# Shaping a nanobody against a Brucella autotransporter

The target is an outer membrane autotransporter from an unclassified Brucella, possibly a single domain of it: MTLGAGTATITTDGGKTAQFSNKLTGSGTLAVSGSGTLILSAANDYSGNTTIANGSTLQLGDGSTDGSLAGNVANAGTLTFHNQNGTTFAGEISGAGSLVQNGTGALTLSGDSQSFAGTTTVSGSSLLVSGKLGAR

The starting nanobody is: EVQLQESGGGLVQAGGSLRLSCAASGRTISGYNMGWFRQAPGKEREFVAEITSDGGMRYYADSVKGRFTISRDNAKNTVYLQMNSLKPEDTAVYYCAARRPRSDEFDYWGQGTQVTVSS

Folding the sequences together gives this model.
């Protein structure tokens, strides 16, 4: 699926989980909204930013099929890495939301996320910060 | 007109699995979002899962996520619900439903199939 220029919004209502397993590509921005969870379980390479609204959850991977992003993430909600295999995120994470690594695969953050002002929870495998990561 | 017929229900012990099928006739399902709903005695019909016509976006009620998987086979004009790790609270009549992607409502409904999960 191609994200054209502009913003595509995916709203997941509370009490629901949406899962998209096809690759997202293109130049557009993805906005994640609603009080539910969106799971992306593909190697997404769209170049626009991803925004996560307050109260919204974006989860990368479903525990069996990995998910990843190429661009930057503005996180006012929850960004969860739930991958089976080791993955690297090279983008910038910003905002004051929650960052969660709970997958069995190790997560490497290689980008410059020093502007992130939220919380980080690691309850799966490991989190390696080879770049920078800010904190509250 | 899309006509929908569910099958695969039955009696199963807690922890078990069932696979529901929904055979469509009259029209191909390739242009429709397909869903599963369920209704337990004395309760309102509730959403279980939906799969979109075009992208493999799958929606699940949080009560079934990780246990249930919706899928479709457009060549067989059929939609499936794989139900794993079943619990007594999953006991209900399960309905297959169809809607156009731009419609807010499911307009076509099957007759339902009973799933009973014993403890």
């Amino acid at each position: 699926m191609t994200l054209g220029a502009g913003t595509a919004t995916i709203t997941t209502d509370g009490g629901k989980t949406a899962q998209f397993s096809n690759k997202l590509t293109g130049s557009g921005t993805l906005a994640v909204s609603g009080s539910g969870t969106l799971i992306l379980s593909a190697a997404n390479d769209y170049s626009g930013n991803t925004t996560i609204a307050n109260g919204s959850t974006l989860q990368l991977g479903d525990g069996s099929t990995d998910g990843s992003l190429a661009g930057n993430v503005a996180n006012a909600g929850t960004l969860t890495f739930h991958n089976q295999n080791g993955t690297t995120f090279a983008g910038e994470i910003s905002g004051a939301g929650s960052l969660v690594q709970n997958g069995t695969g190790a997560l490497t953050l290689s980008g410059d996320s020093q502007s992130f002002a939220g919380t980080t929870t690691v309850s799966g495998s490991s989190l390696l910060v080879s770049g920078k990561l800010g904190a509250r | 007109e899309v006509q929908l017929q569910e099958s695969g229900g039955g009696l199963v012990q807690a922890g078990g699995s069932l696979r529901l099928s929904c055979a469509a006739s009259g029209r191909t399902i390739s242009g429709y979002n397909m869903g599963w709903f369920r209704q337990a005695p004395g309760k309102e019909r509730e959403f279980v899962a939906e799969i979109t016509s075009d992208g493999g976006m799958r929606y699940y009620a949080d009560s079934v996520k990780g246990r249930f998987t919706i899928s479709r086979d457009n060549a067989k004009n059929t939609v499936y619900l794989q139900m794993n790790s079943l619990k007594p609270e999953d006991t209900a009549v399960y309905y297959c439903a169809a809607r156009r992607p731009r419609s807010d409502e499911f307009d076509y409904w099957g007759q339902g199939t009973q799933v009973t999960v014993s403890s």

Residues are numbered sequentially along each chain, without an antibody numbering scheme. The site includes the target's strand residues I10 and K16 to F20, with G15, S21 and N22 in adjoining loops. The nanobody meets it with CDR2 and nearby framework. Binder R58, Y60 and D62 form backbone hydrogen bonds with target Q19, T17 and G15, respectively, while binder F47 rests on target K16 and binder K65 on target T17.

All structures and outcomes here are computed, not measured, with each effect judged by comparing the scores of predicted interfaces. Each candidate is made from the working design, the best so far, and compared with it.

## CDR2 along the target strand

What does G56W do, at a glycine that only grazes target Q19, S21 and N22? It is predicted to destabilize the complex greatly, and G56 stays. The nanobody can no longer be placed reliably. In this sequence, the loop may need glycine's flexibility or lack room for an indole ring.

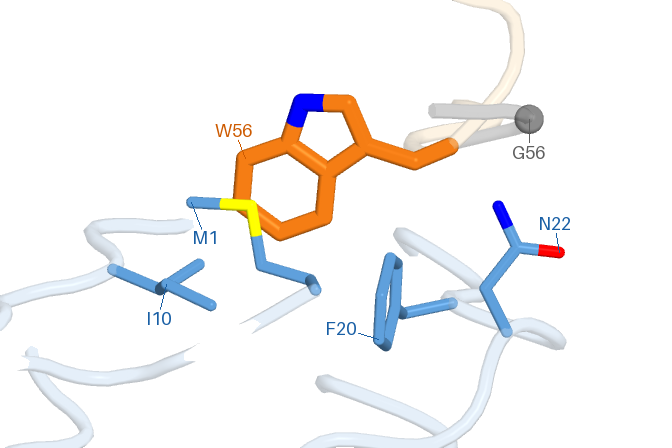
G56W is shown near target I10, F20 and N22, with the old side chain gray, the new one orange and target residues blue. Dashes in these pictures mark polar contacts in a single prediction; the discussion ignores those that don't recur across predictions.

How do G55Y and M57F fare together, when G55 has no steady target contact and M57 lies against target I10 and F20? The candidate is far inferior by the score and is dropped. Its position on the target is uncertain. Two added rings may crowd the loop, but their effects cannot be separated.

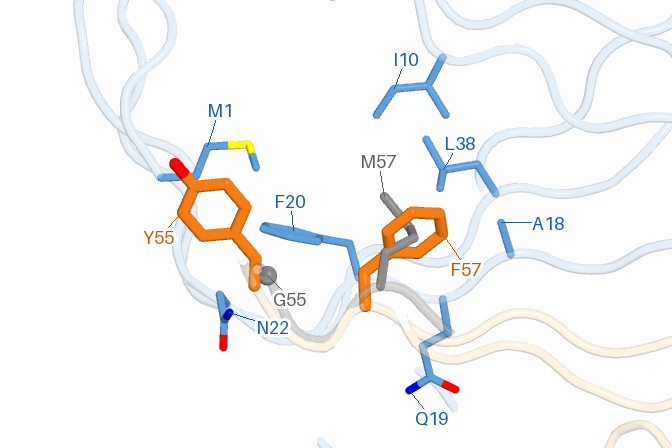
G55Y and M57F are overlaid on the earlier pose, near target I10, F20 and N22.

What follows from R58Y with Y59L, where R58 pairs its backbone with target Q19 and Y59 covers target A18? The pair is predicted to destabilize the complex severely, so neither is kept. No dependable arrangement emerges, leaving no contacts to show which mutation is responsible.

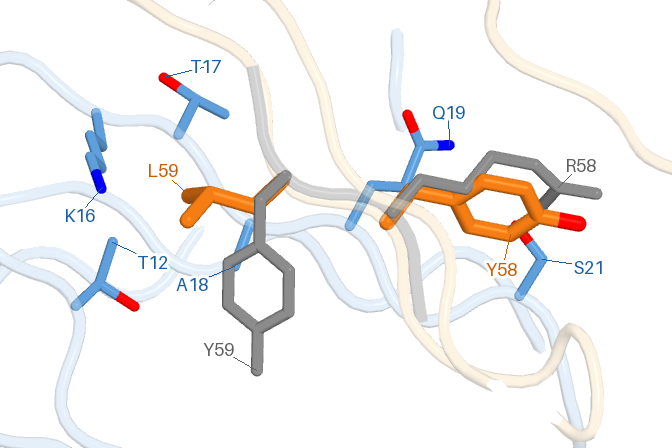
R58Y and Y59L are overlaid on the earlier pose, beside target A18, Q19 and S21.

What happens when M57A shortens the side chain that reaches target I10 and F20? The result is much inferior by the score, and methionine stays. The model finds no convincing placement. Alanine is probably too short to reach this hydrophobic patch and shield it from water.

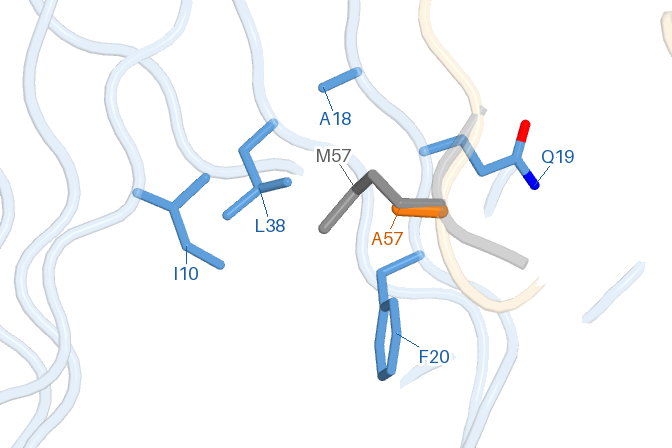
M57A is overlaid on the earlier pose, facing target I10, A18 and F20.

How does R58L fare, at a residue that holds target Q19 through its backbone? It is predicted to stabilize the complex and joins the working design. L58 makes the same backbone hydrogen bond, so its contacts do not explain the gain. One possibility is that a shorter, uncharged side chain is easier to accommodate beside the target strand.

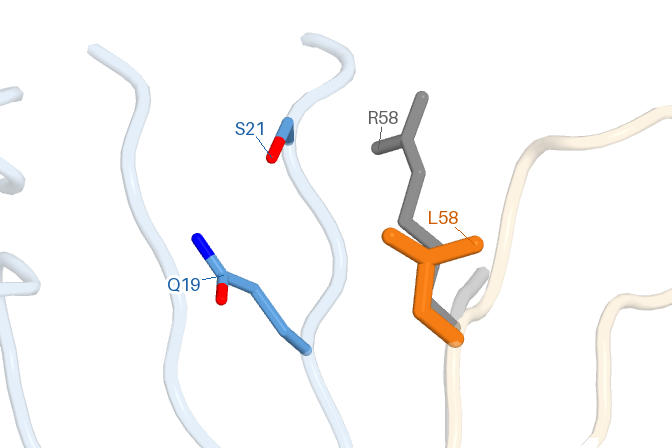
R58L is shown beside target Q19 and S21.

With L58 now bonded to the backbone of target Q19 and Y59 still on target A18, what do L58M and Y59Q do together? They are predicted to destabilize the complex strongly and are discarded. The binding geometry becomes unclear. Both new side chains are flexible and may pack less firmly, though neither is tested alone.

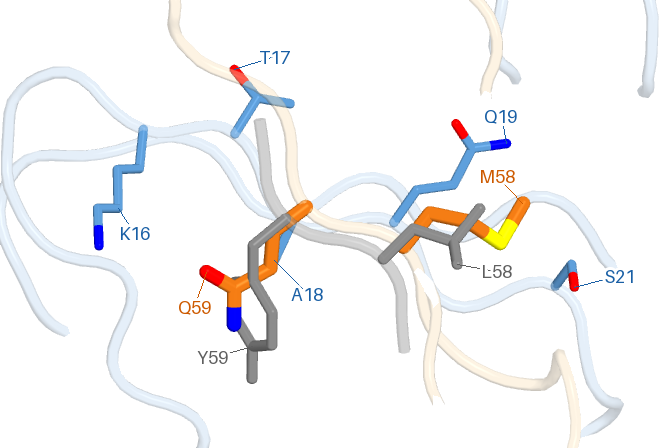
L58M and Y59Q are shown along target K16, A18, Q19 and S21.

What if Y59S replaces the ring over target A18 with a small side chain that also bears a hydroxyl? This candidate is far inferior by the score, so Y59 remains. It has no trustworthy pose. A hydroxyl alone seems insufficient, perhaps because serine offers little nonpolar surface to the alanine's methyl group.

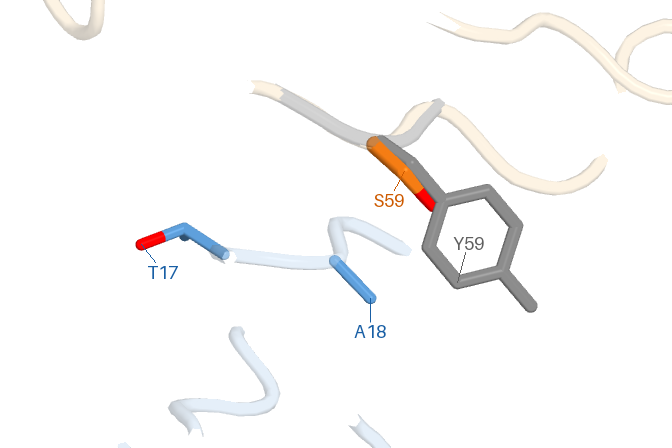
Y59S is overlaid on the earlier pose, next to target T17 and A18.

What is the effect of L58Y, at the backbone partner of target Q19? It is inferior by the score, and leucine is retained. Y58 keeps the backbone bond, leans on target Q19 and adds a hydrogen bond to target S21. These extra contacts do not account for the loss, although an exposed hydrogen bond often gains little because it replaces one with water.

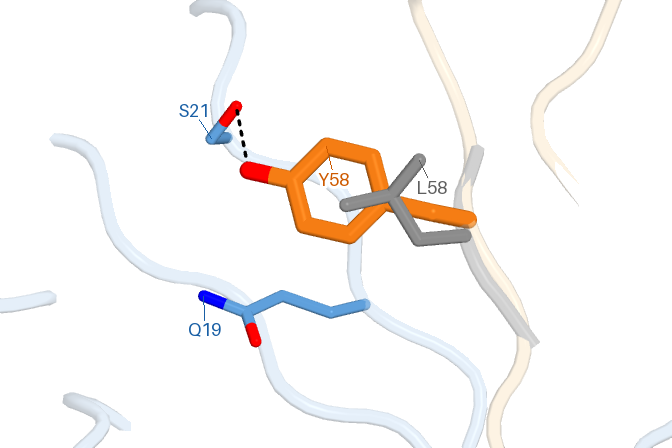
L58Y is shown with target Q19 and S21.

## The nonpolar patch at target I10, A18 and F20

In the working design, M57 touches target I10, Q19 and F20, so what does the conservative mutation M57L do? It is predicted to destabilize the complex greatly and is not kept. L57 retains only the contact with F20. Leucine is hydrophobic too, but its shorter, branched shape apparently cannot span the patch as methionine does.

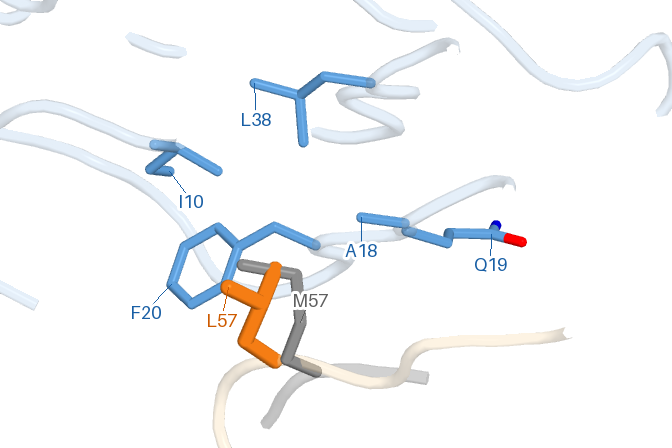
M57L is shown against target I10, Q19 and F20.

How does Y59R fare, putting a positive charge where tyrosine meets target A18? It is much inferior by the score and is set aside. The nanobody's placement is unreliable. Arginine may be a poor partner for a small nonpolar residue, particularly with the positive target K16 nearby.

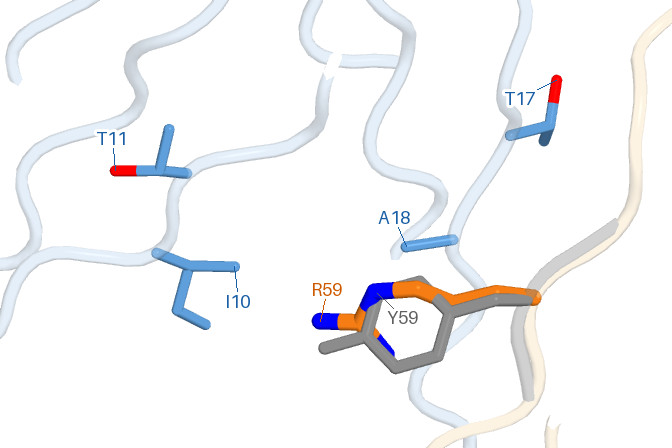
Y59R is overlaid on the earlier pose, near target I10, T17 and A18.

What about Y59L as a single mutation, exchanging the ring on target A18 for an aliphatic group? It is predicted to destabilize the complex severely, leaving the working design unchanged. No clear binding mode appears. Hydrophobicity alone does not seem to satisfy this position, which suggests that shape or polarity also matters.

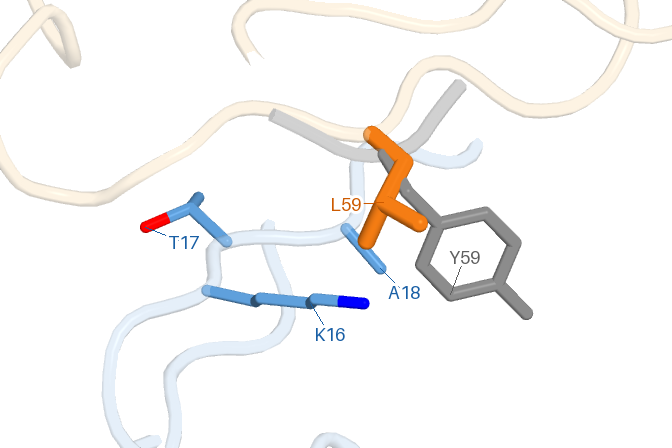
Y59L is shown beside target K16, T17 and A18.

What does M57F do without G55Y, replacing the methionine that lies across target I10, Q19 and F20? The candidate is far inferior by the score and is dropped. The model cannot settle on a docked arrangement. A rigid ring probably cannot follow the surface that a slender, flexible methionine fits.

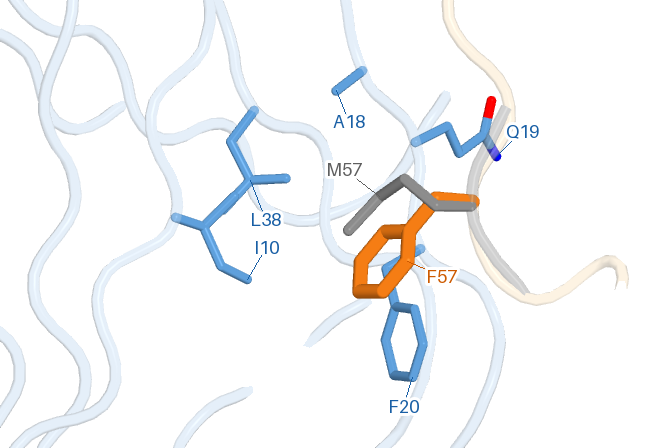
M57F is overlaid on the earlier pose, by target I10, Q19 and F20.

What happens when Y59F removes just the hydroxyl from the ring on target A18? This is predicted to destabilize the complex strongly, and tyrosine stays. The pose becomes doubtful. Y59 has no modelled hydrogen bond to the target, so the contacts leave this sensitivity unexplained.

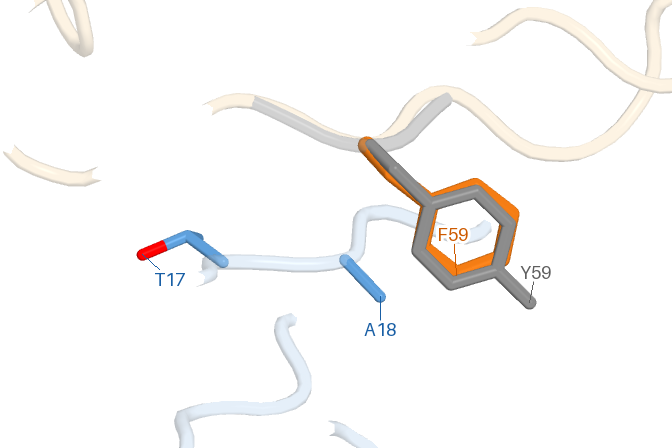
Y59F is overlaid on the earlier pose, beside target T17 and A18.

How do Y59T and D104E fare together, one at the contact with target A18 and the other at a CDR3 residue with no steady target contact? The candidate is far superior by the score, and both mutations enter the working design. T59 nestles against target K16 and A18, and binder M57 now reaches A18 too. E104 still makes no lasting contact.

Threonine's β-branched side chain favors extended backbones and may let this segment sit closer to the target strand. The contacts point toward position 59, but neither mutation is isolated, so the gain belongs to the pair.

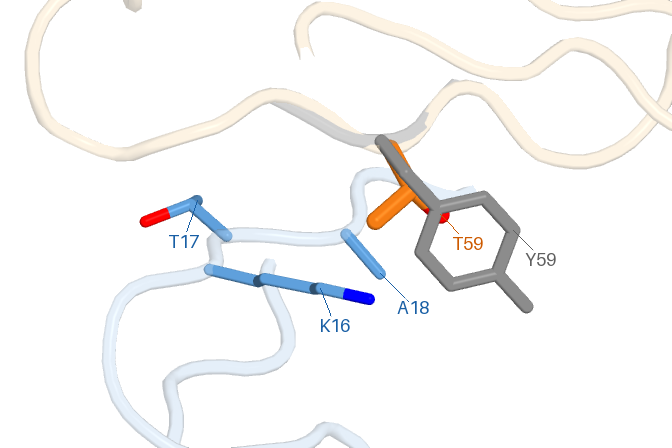
Y59T is shown against target K16, T17 and A18.

What does T59H do to the residue now resting on target K16 and A18? It is predicted to destabilize the complex greatly, so threonine is retained. No reliable placement is found. Histidine is also polar, but its flat ring probably cannot reproduce threonine's compact fit.

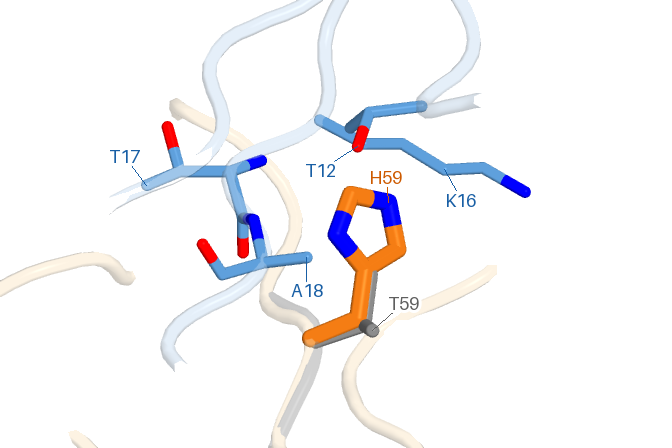
T59H is overlaid on the earlier pose, near target K16, T17 and A18.

## Around target F20, S21 and N22

What does G56W do in the present working design, where G56 only brushes target Q19, F20, S21 and N22? It is predicted to stabilize the complex and is carried forward. W56 lies against target F20, S21 and N22, and its backbone forms a hydrogen bond with that of S21.

The same mutation is strongly unfavorable in the starting design. R58L, Y59T and D104E, or some of them, may position the loop so that the indole covers more surface and the backbone pairing extends.

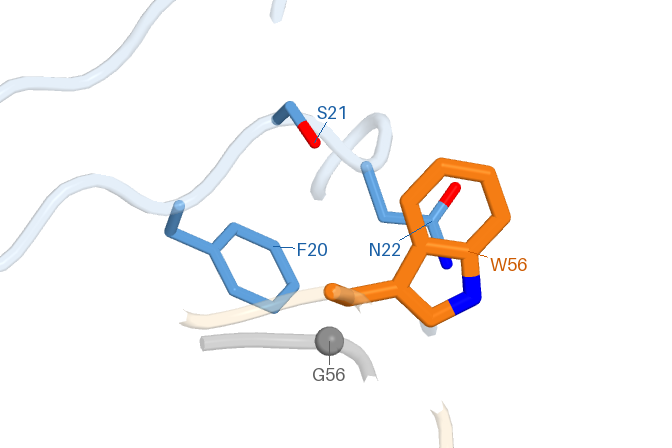
G56W is shown with target F20, S21 and N22.

With W56 next door, how does M57F fare at the methionine spanning target I10, A18 and F20? It is far inferior by the score, and M57 stays. The nanobody again lacks a credible pose. The repeated loss in different backgrounds suggests that the ring itself fits this patch poorly.

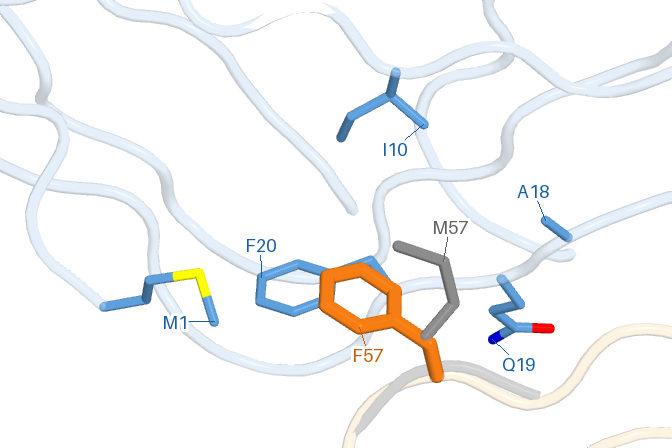
M57F is overlaid on the earlier pose, facing target I10, A18 and F20.

## The whole interface

The best design carries G56W, R58L, Y59T and D104E. It is far superior to the start by the score, and its interface is predicted with confidence.

Its sequence is: EVQLQESGGGLVQAGGSLRLSCAASGRTISGYNMGWFRQAPGKEREFVAEITSDGWMLTYADSVKGRFTISRDNAKNTVYLQMNSLKPEDTAVYYCAARRPRSEEFDYWGQGTQVTVSS

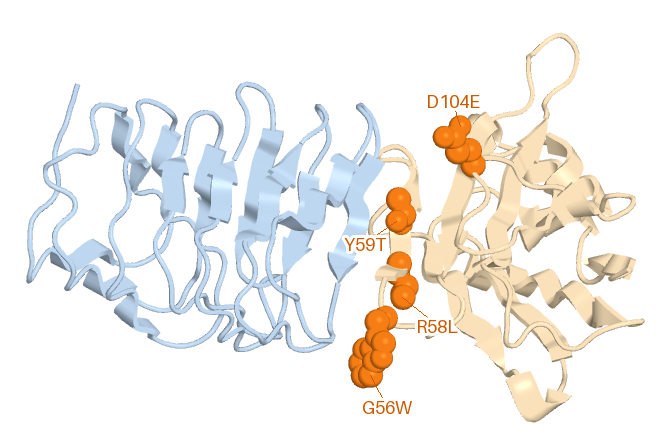
The final complex shows the target in pale blue and the binder in pale orange, with side chains that differ from the start as orange spheres.

The predictions favor a binder that runs along the target strand, pairing the backbones of binder residues 56, 58, 60 and 62 with target S21, Q19, T17 and G15. The framework takes part, with binder F47 on target K16 and binder D62 and K65 on target T17, although no candidate varies these residues.

In CDR2, the predictions favor flexible methionine at 57 across target I10, A18 and F20, and leucine over arginine or tyrosine at 58. At 59 they favor compact threonine against target K16 and A18, tested only alongside E104. Tryptophan at 56 is favored once the other retained mutations are present.

They argue against alanine, leucine or phenylalanine at 57, against serine, arginine, leucine, phenylalanine or histidine at 59, and against tryptophan at 56 in the otherwise unchanged starting loop. On this surface, predicted stability seems to depend on the exact shape of each side chain and on its neighbors, so chemical similarity alone is a poor guide.